User: The target is NADH dehydrogenase [ubiquinone] 1 alpha subcomplex assembly factor 3 from Micromonas, possibly a single domain of it. The binder is a 118-residue nanobody.

Target sequence: MGAGGSSVIDTYTERGFVVGGVEHRGSVFLYQDMTLLWKVKDIAEVTQASLTAAHALRPPPDLLIVGCGARIGALPRETAEFFRDGETAVEVLDTPNAVATYNILVQEGRSVAAAMILPRTEG

Starting nanobody: EVQLQESGGGLVQAGGSLRLSCAASGSISSYSMIGWYRQAPGKQREVVAVILRRGSTGYVDSVKGRFTISRDNAKNTVYLQMNSLKPEDTAVYYCNVENWRVPGYSEWGKGTLVTVSS

Predicted complex (target, then binder):
């Protein structure tokens, strides 16, 4: 398991994500074997600061997949521009597709991190 | 600004093959990920296959072994070769890239309809 044993997202509920058999309540940030609770509950709250962990990662991932909830949304412009010229590319998808894409890439052994917002937050 | 246009859909009998094309108005060589997605009637759009800049691919289980995503950077085109088609593959197919575009928003095209009859 060369540069990292990344865990897939086993499933998710309205309350959290199950990663490596362990339930994490709320939004999560994942890279390699690390899973962190993430305080972001809506895509509009995503900033450079809220993604500080992604910026500090060693080695930096090639791709960060952002699951933006049940509905398609976009990163705030300043946040998107911050990552545009960096070492890590960003893709934003609704959370069901973000989970599927992240798992596909992890299973292929790719350098990918995830920042996932729950898809059925009460609005 | 790069625009994407899907083509190659049509009506085909089960067991048949189609090749979808995603033509870009500009260079696609710098995109970190390009994907094919599909939306069946009454369902949400879902990822089918992705291809990374260095050529690595990924597929959802329902199409693995039957579909092949590829890219031709010289022609600025991404392909989805669909073999052994089944009626459950019937959907509108879309290609998309978005990670370099502000602000992470993607604009979906019209897609290309694939209908698989038994």
């Amino acid at each position: 398991m060369g540069a990292g044993g990344s865990s897939v997202i086993d499933t998710y509920t309205e309350r959290g994500f199950v990663v490596g058999g362990v339930e994490h309540r709320g939004s999560v940030f994942l890279y390699q074997d690390m899973t962190l609770l993430w305080k972001v509950k809506d895509i509009a709250e995503v900033t450079q600061a809220s993604l500080t962990a992604a910026h500090a990662l060693r080695p930096p991932p090639d791709l960060l997949i952002v699951g933006c909830g049940a509905r398609i949304g976009a990163l705030p412009r300043e946040t998107a521009e911050f990552f545009r010229d960096g070492e890590t590319a960003v893709e934003v998808l609704d959370t069901p597709n973000a989970v599927a894409t992240y798992n596909i890439l992890v299973q292929e052994g790719r350098s990918v991190a995830a920042a996932m917002i729950l898809p059925r937050t009460e609005g | 600004e790069v625009q994407l246009q899907e083509s190659g859909g049509g009506l085909v009998q089960a067991g048949g093959s189609l090749r979808l094309s995603c033509a870009a108005s500009g260079s696609i060589s710098s995109y970190s990920m390009i994907g094919w997605y599909r939306q069946a009637p009454g369902k949400q759009r879902e990822v089918v296959a992705v291809i990374l800049r260095r050529g690595s691919t990924g597929y959802v289980d329902s199409v693995k072994g039957r579909f092949t995503i590829s890219r031709d950077n010289a022609k600025n085109t991404v392909y989805l070769q669909m073999n052994s088609l089944k009626p459950e593959d019937t959907a509108v197919y879309y290609c998309n890239v978005e990670n370099w575009r502000v602000p992470g928003y993607s604009e979906w095209g019209k897609g290309t309809l694939v209908t698989v009859s038994s």

Where is the site?

Reply: It spans a target strand carrying E91, V92 and L93, a helix carrying N97, T101, I104, L105 and E108, and the loop residue R110. The nanobody's M33 lies against E91 and T101, its CDR2 reaches L105 and R110, and its framework meets L93 and N97. Numbering is sequential along each chain, not an antibody scheme. Every structure and effect on binding here is a model's prediction, not a measurement.

User: What happens with M33H, G58K and V102Q in the nanobody?

Reply: This design is far less likely to bind, by the model. In the parent, the best design so far, M33 packs against target E91 and T101, G58 grazes target I104 and E108, and V102 has no consistent partner. The mutant has no reliable placement, so its contacts are unknown. Losing the flexible methionine or crowding the helix with lysine could be responsible, but the mutations cannot be separated.

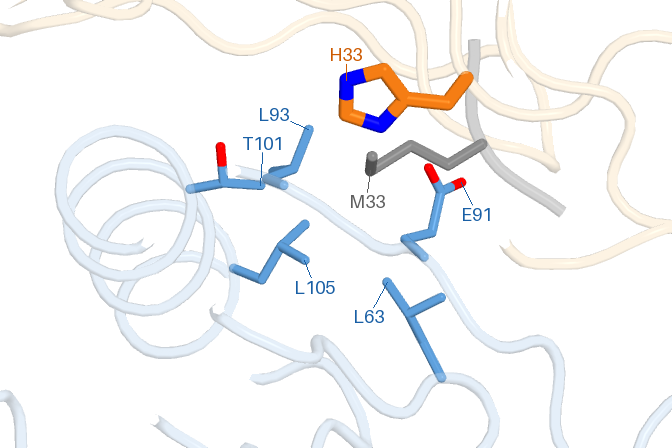
M33H is shown with target L63, E91, L93, T101 and L105, with the old side chain gray, the new one orange and target residues blue. Each close-up shows one of several predicted models, with close polar atoms joined by dashes; some don't hold up in repeat predictions, and the text doesn't count them.

User: What about E98N, in CDR3?

Reply: The model makes it more likely to bind. Binder E98 puts a negative charge close to target E91, whereas the neutral N98 rests lightly against target E91, V92 and L93. Binder S32 also gains a hydrogen bond to E91, and binder V50 gains packing against target L105. Relieving the repulsion probably lets the surfaces settle together. This design becomes the parent.

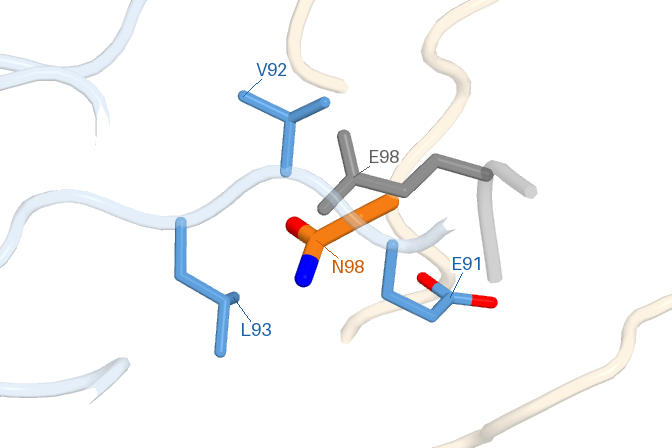
E98N is shown beside target E91, V92 and L93.

User: And adding S32D, R54S and N98R?

Reply: Predicted binding becomes much less likely. R98 trades asparagine's light contact for a salt bridge with target E91, but D32 loses serine's hydrogen bond to that residue. S54 skims target R110, where R54 has no steady contact. The nanobody shifts: its W100 and R101 gain packing on target L63 and A89, while its M33 loses target E91 and its V50 loses target L105. The salt bridge apparently does not make up for the disruption.

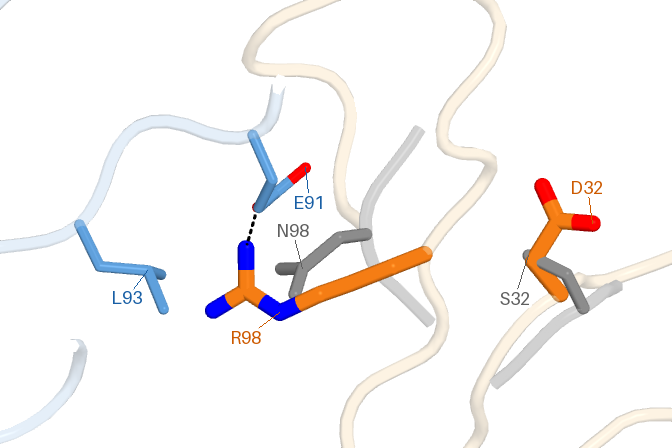
N98R and S32D are shown with target E91 and L93, with the old binder laid onto the new pose.

User: How does the E98N parent take L52W, R101Q and V102G?

Reply: It becomes far less likely to bind in the prediction. The parent's L52 sits against target L105, its R101 is near the similarly charged target R84, and its V102 makes no lasting contact. No dependable complex emerges for the mutant. Removing a like-charge pair seems sensible, so the bulky tryptophan is one suspect, though glycine could also loosen CDR3.

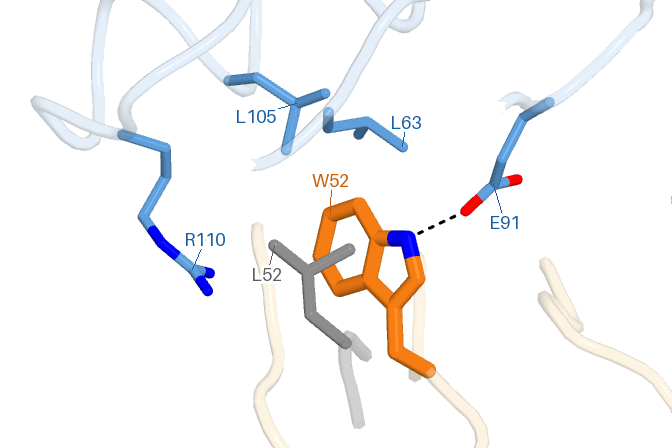
L52W is shown among target L63, E91, L105 and R110.

User: What does T57F do on its own?

Reply: By the model, it leaves the design much less likely to bind. Both threonine and phenylalanine at this CDR2 position only brush target E108 and R110, and binder N98 even gains packing against target E91. The contacts do not explain the drop.

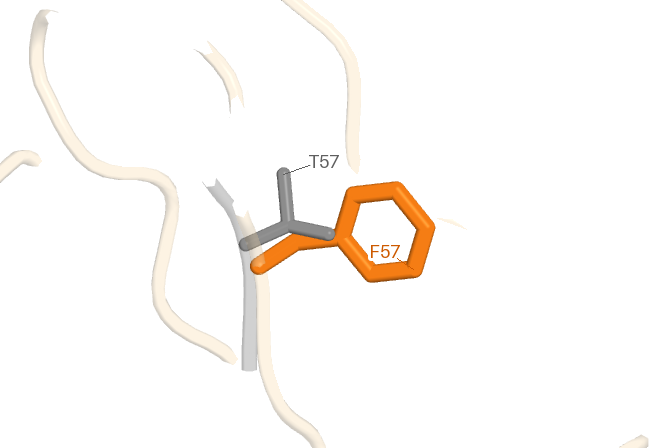
T57F is shown with no target residue close enough to be drawn.

User: What about L52A with S56G?

Reply: The pair is modelled as far less likely to bind. In the parent, L52 leans on target L105 and S56 on target R110. With both shortened, the nanobody cannot be placed with confidence. CDR2 plausibly loses the surface it needs to cover the end of the helix, although neither mutation is isolated.

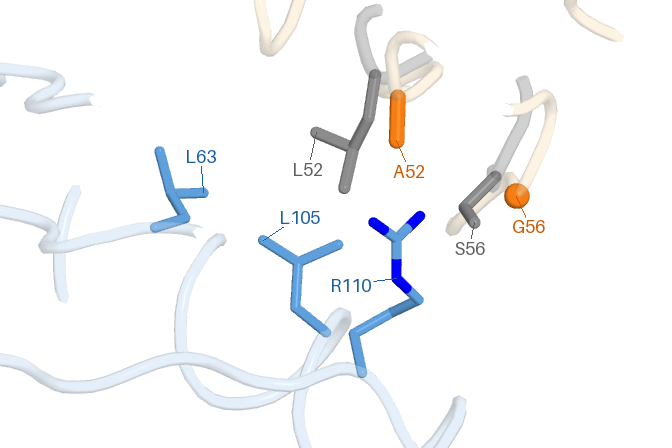
S56G and L52A are shown with target L63, L105 and R110.

User: And V50L, also in CDR2?

Reply: Binding is much less likely, according to the model. V50 packs against target L105, while the longer L50 meets target T101 and I104 instead. Binder M33 also loses its backbone hydrogen bond to target E91. Both side chains are hydrophobic, so shape seems to matter here: one extra carbon may be enough to disturb the fit against the strand.

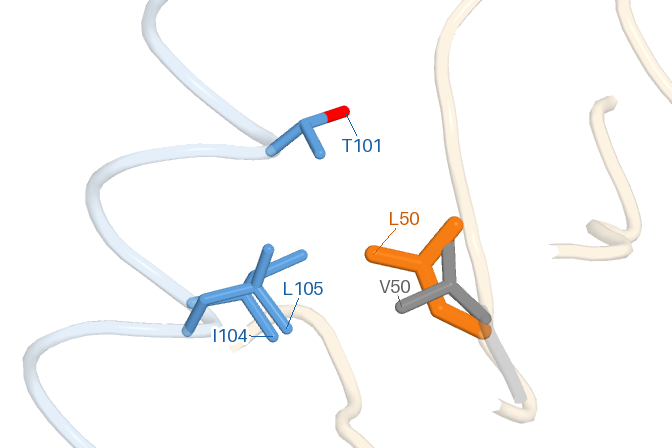
V50L is shown beside target T101, I104 and L105.

User: What do S32D and N98R do without R54S?

Reply: The prediction is again a design far less likely to bind. R98 forms its salt bridge with target E91, D32 loses the hydrogen bond to it, and the pose moves. Binder L52 and W100 gain packing on target R110 and L63, but binder M33 and V50 again let go of target E91 and L105. R54S is therefore not needed for the loss. Aspartate may be repelled by E91, arginine may be too long, or both.

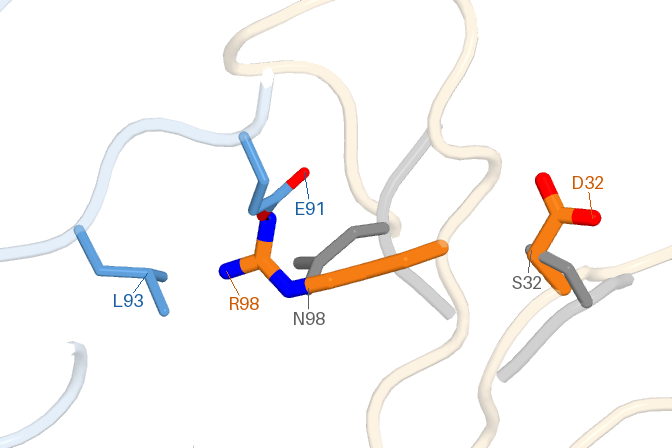
N98R and S32D are shown near target E91 and L93, with the old binder superposed on the new pose.

User: How does N98L alone fare?

Reply: The model finds it much less likely to bind. N98 lies lightly along target E91, V92 and L93, while the leucine variant has no trustworthy pose. Since leucine is also neutral, avoiding negative charge is evidently not enough. A position beside a carboxylate and a strand's backbone probably suits a small polar group.

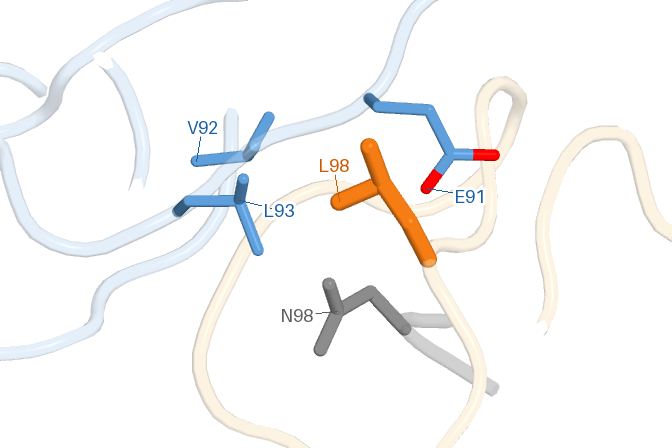
N98L is shown with target E91, V92 and L93, with the variant laid onto the earlier design's pose.

User: What about V50T, R54F and Y59D together?

Reply: They make predicted binding far less likely. The parent's V50 packs against target L105, its Y59 grazes target I104, and its R54 has no regular partner. The mutant's placement is too uncertain to read contacts from. Threonine and aspartate bring polarity toward a hydrophobic patch of the helix, which could be costly, but R54F may contribute too.

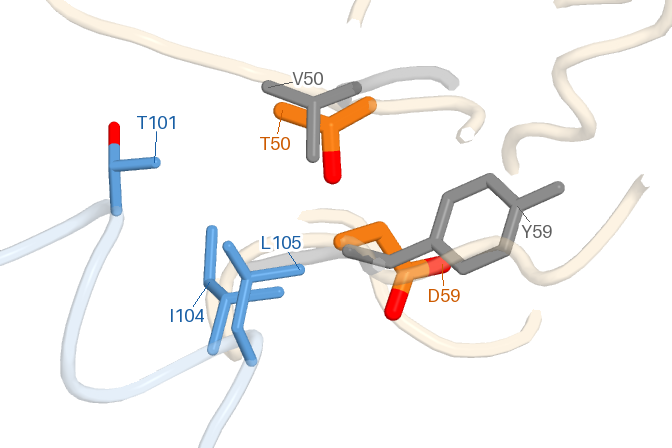
V50T and Y59D are shown with target T101, I104 and L105.

User: And M33K with N98M?

Reply: That design is much less likely to bind, by the model. Binder M33 makes a backbone hydrogen bond to target E91 and packs against E91, L93 and T101, while binder N98 skims the same strand. The mutant finds no convincing pose. Lysine might pair with E91, but it could also bury a charge beside L93, and M98 gives up the polar amide. The parent still carries only E98N.

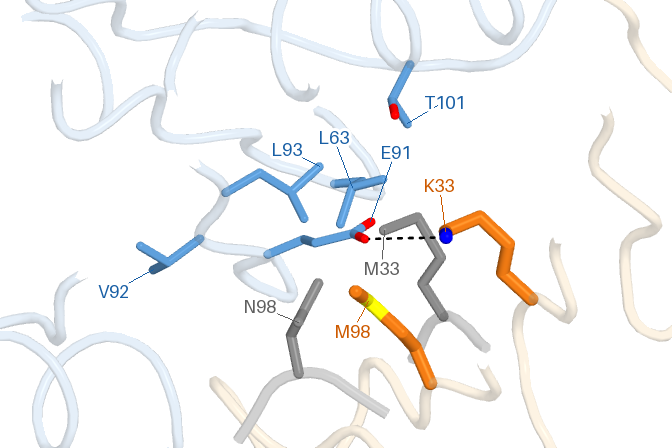
M33K and N98M are shown with target L63, E91, V92, L93 and T101.

User: What happens with T57N and Y59N?

Reply: This one is predicted to be more likely to bind. Position 57 goes from brushing target E108 and R110 to brushing only E108, and position 59 keeps its faint contact with target I104. Elsewhere, binder L52 and N98 gain packing on target R110 and E91, while binder W100 loses a hydrogen bond to the backbone of target V90. The benefit looks indirect and cannot be assigned to either mutation. Both join E98N in the new parent.

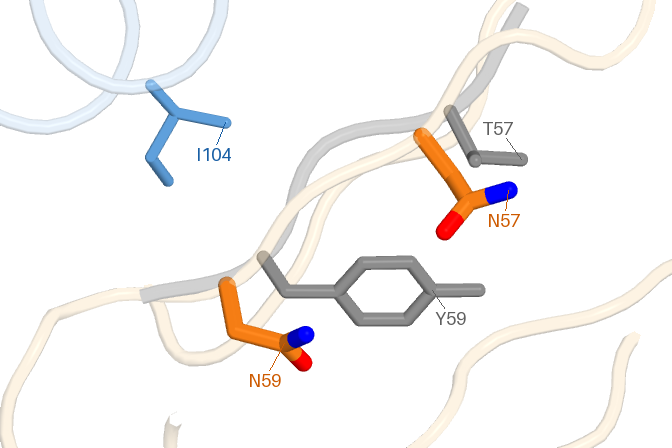
T57N and Y59N are shown with target I104.

User: What do S56L and R101D do to that parent?

Reply: They leave it far less likely to bind in the model. Binder S56 packs against target R110 and hydrogen-bonds to it, while binder R101 only just reaches target R84. The mutant has no reliable pose, so nothing supports a salt bridge from D101 to R84. Leucine may crowd R110, though the charge reversal could also be at fault.

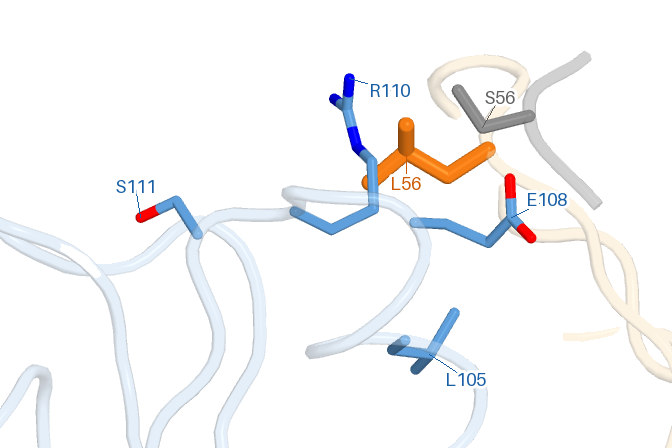
S56L is shown with target L105, E108, R110 and S111, with the variant laid onto the earlier design's pose.

User: And G58A alone?

Reply: Modelled binding is much less likely. G58 lightly touches target I104 and E108, and alanine's methyl group packs against both. The added contact does not explain the loss, though a tight fit or a backbone that needs glycine's freedom might. The parent is unchanged.

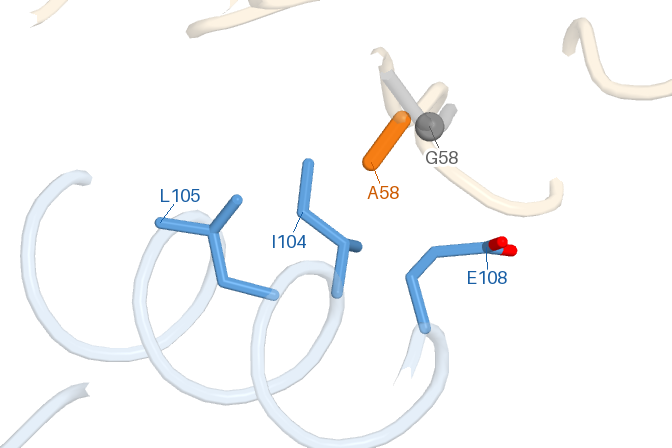
G58A is shown beside target I104, L105 and E108.

User: What about N57G, G58A and N59Y together?

Reply: The combination is more likely to bind, by the model, and becomes the parent. A58 now packs against target I104 alone, while G57 and Y59 keep the asparagines' light contacts with target E108 and I104. Binder R54 and S56 gain backbone hydrogen bonds to target R110, although S56 loses its packing there and binder S32 loses its hydrogen bond to target E91. The effect of G58A thus seems to depend on its neighbours. Glycine at 57 may restore flexibility lost at 58, but the returning tyrosine could matter as well.

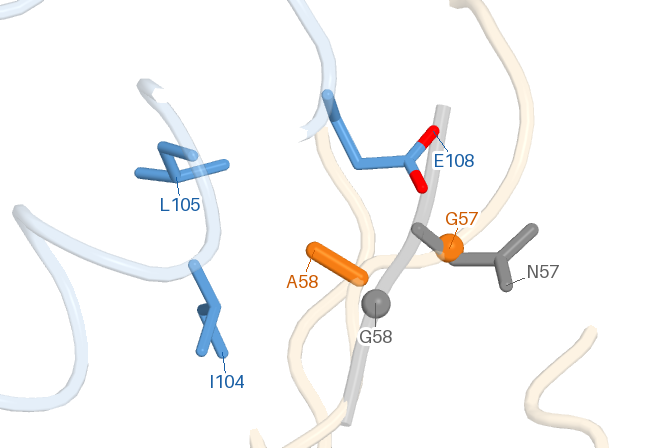
G58A and N57G are shown with target I104, L105 and E108.

User: Which design is best overall?

Reply: That one, which the model finds far more likely to bind than the start, with a confidently predicted interface. It carries E98N, T57G and G58A, with position 59 back to tyrosine.

Final nanobody: EVQLQESGGGLVQAGGSLRLSCAASGSISSYSMIGWYRQAPGKQREVVAVILRRGSGAYVDSVKGRFTISRDNAKNTVYLQMNSLKPEDTAVYYCNVNNWRVPGYSEWGKGTLVTVSS

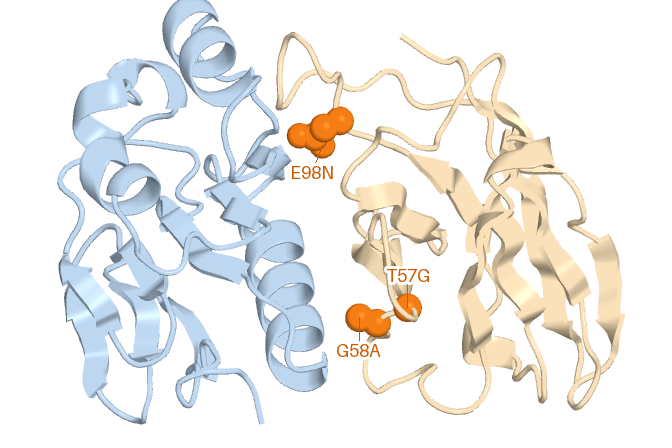
The whole final complex is shown with the target pale blue, the binder pale orange and the side chains that differ from the start as orange spheres.

User: What does this target want from a binder?

Reply: Along the target strand, the predictions favor uncharged partners for E91. Binder M33 packs against target E91 and T101, and the small polar N98 packs against E91 and hydrogen-bonds to the backbone of target V92.

On the helix, they favor closely sized hydrophobic groups: binder V50 and L52 against target L105, and binder A58 against target I104 when flanked by G57 and Y59. Target R110 takes packing from binder L52 and backbone hydrogen bonds from binder R54 and S56. Around this core, framework R45 and V47 make backbone hydrogen bonds to target N97, binder W100 rests on target R84, and binder P103 meets target L75 and A80.

The predictions argue against glutamate or leucine at binder position 98, leucine at 50, phenylalanine at 57, and alanine at 58 between two asparagines. With less certainty, because the mutations come in groups, they also disfavor replacing M33, resizing L52 or S56, and pairing D32 with R98, despite the salt bridge that R98 makes.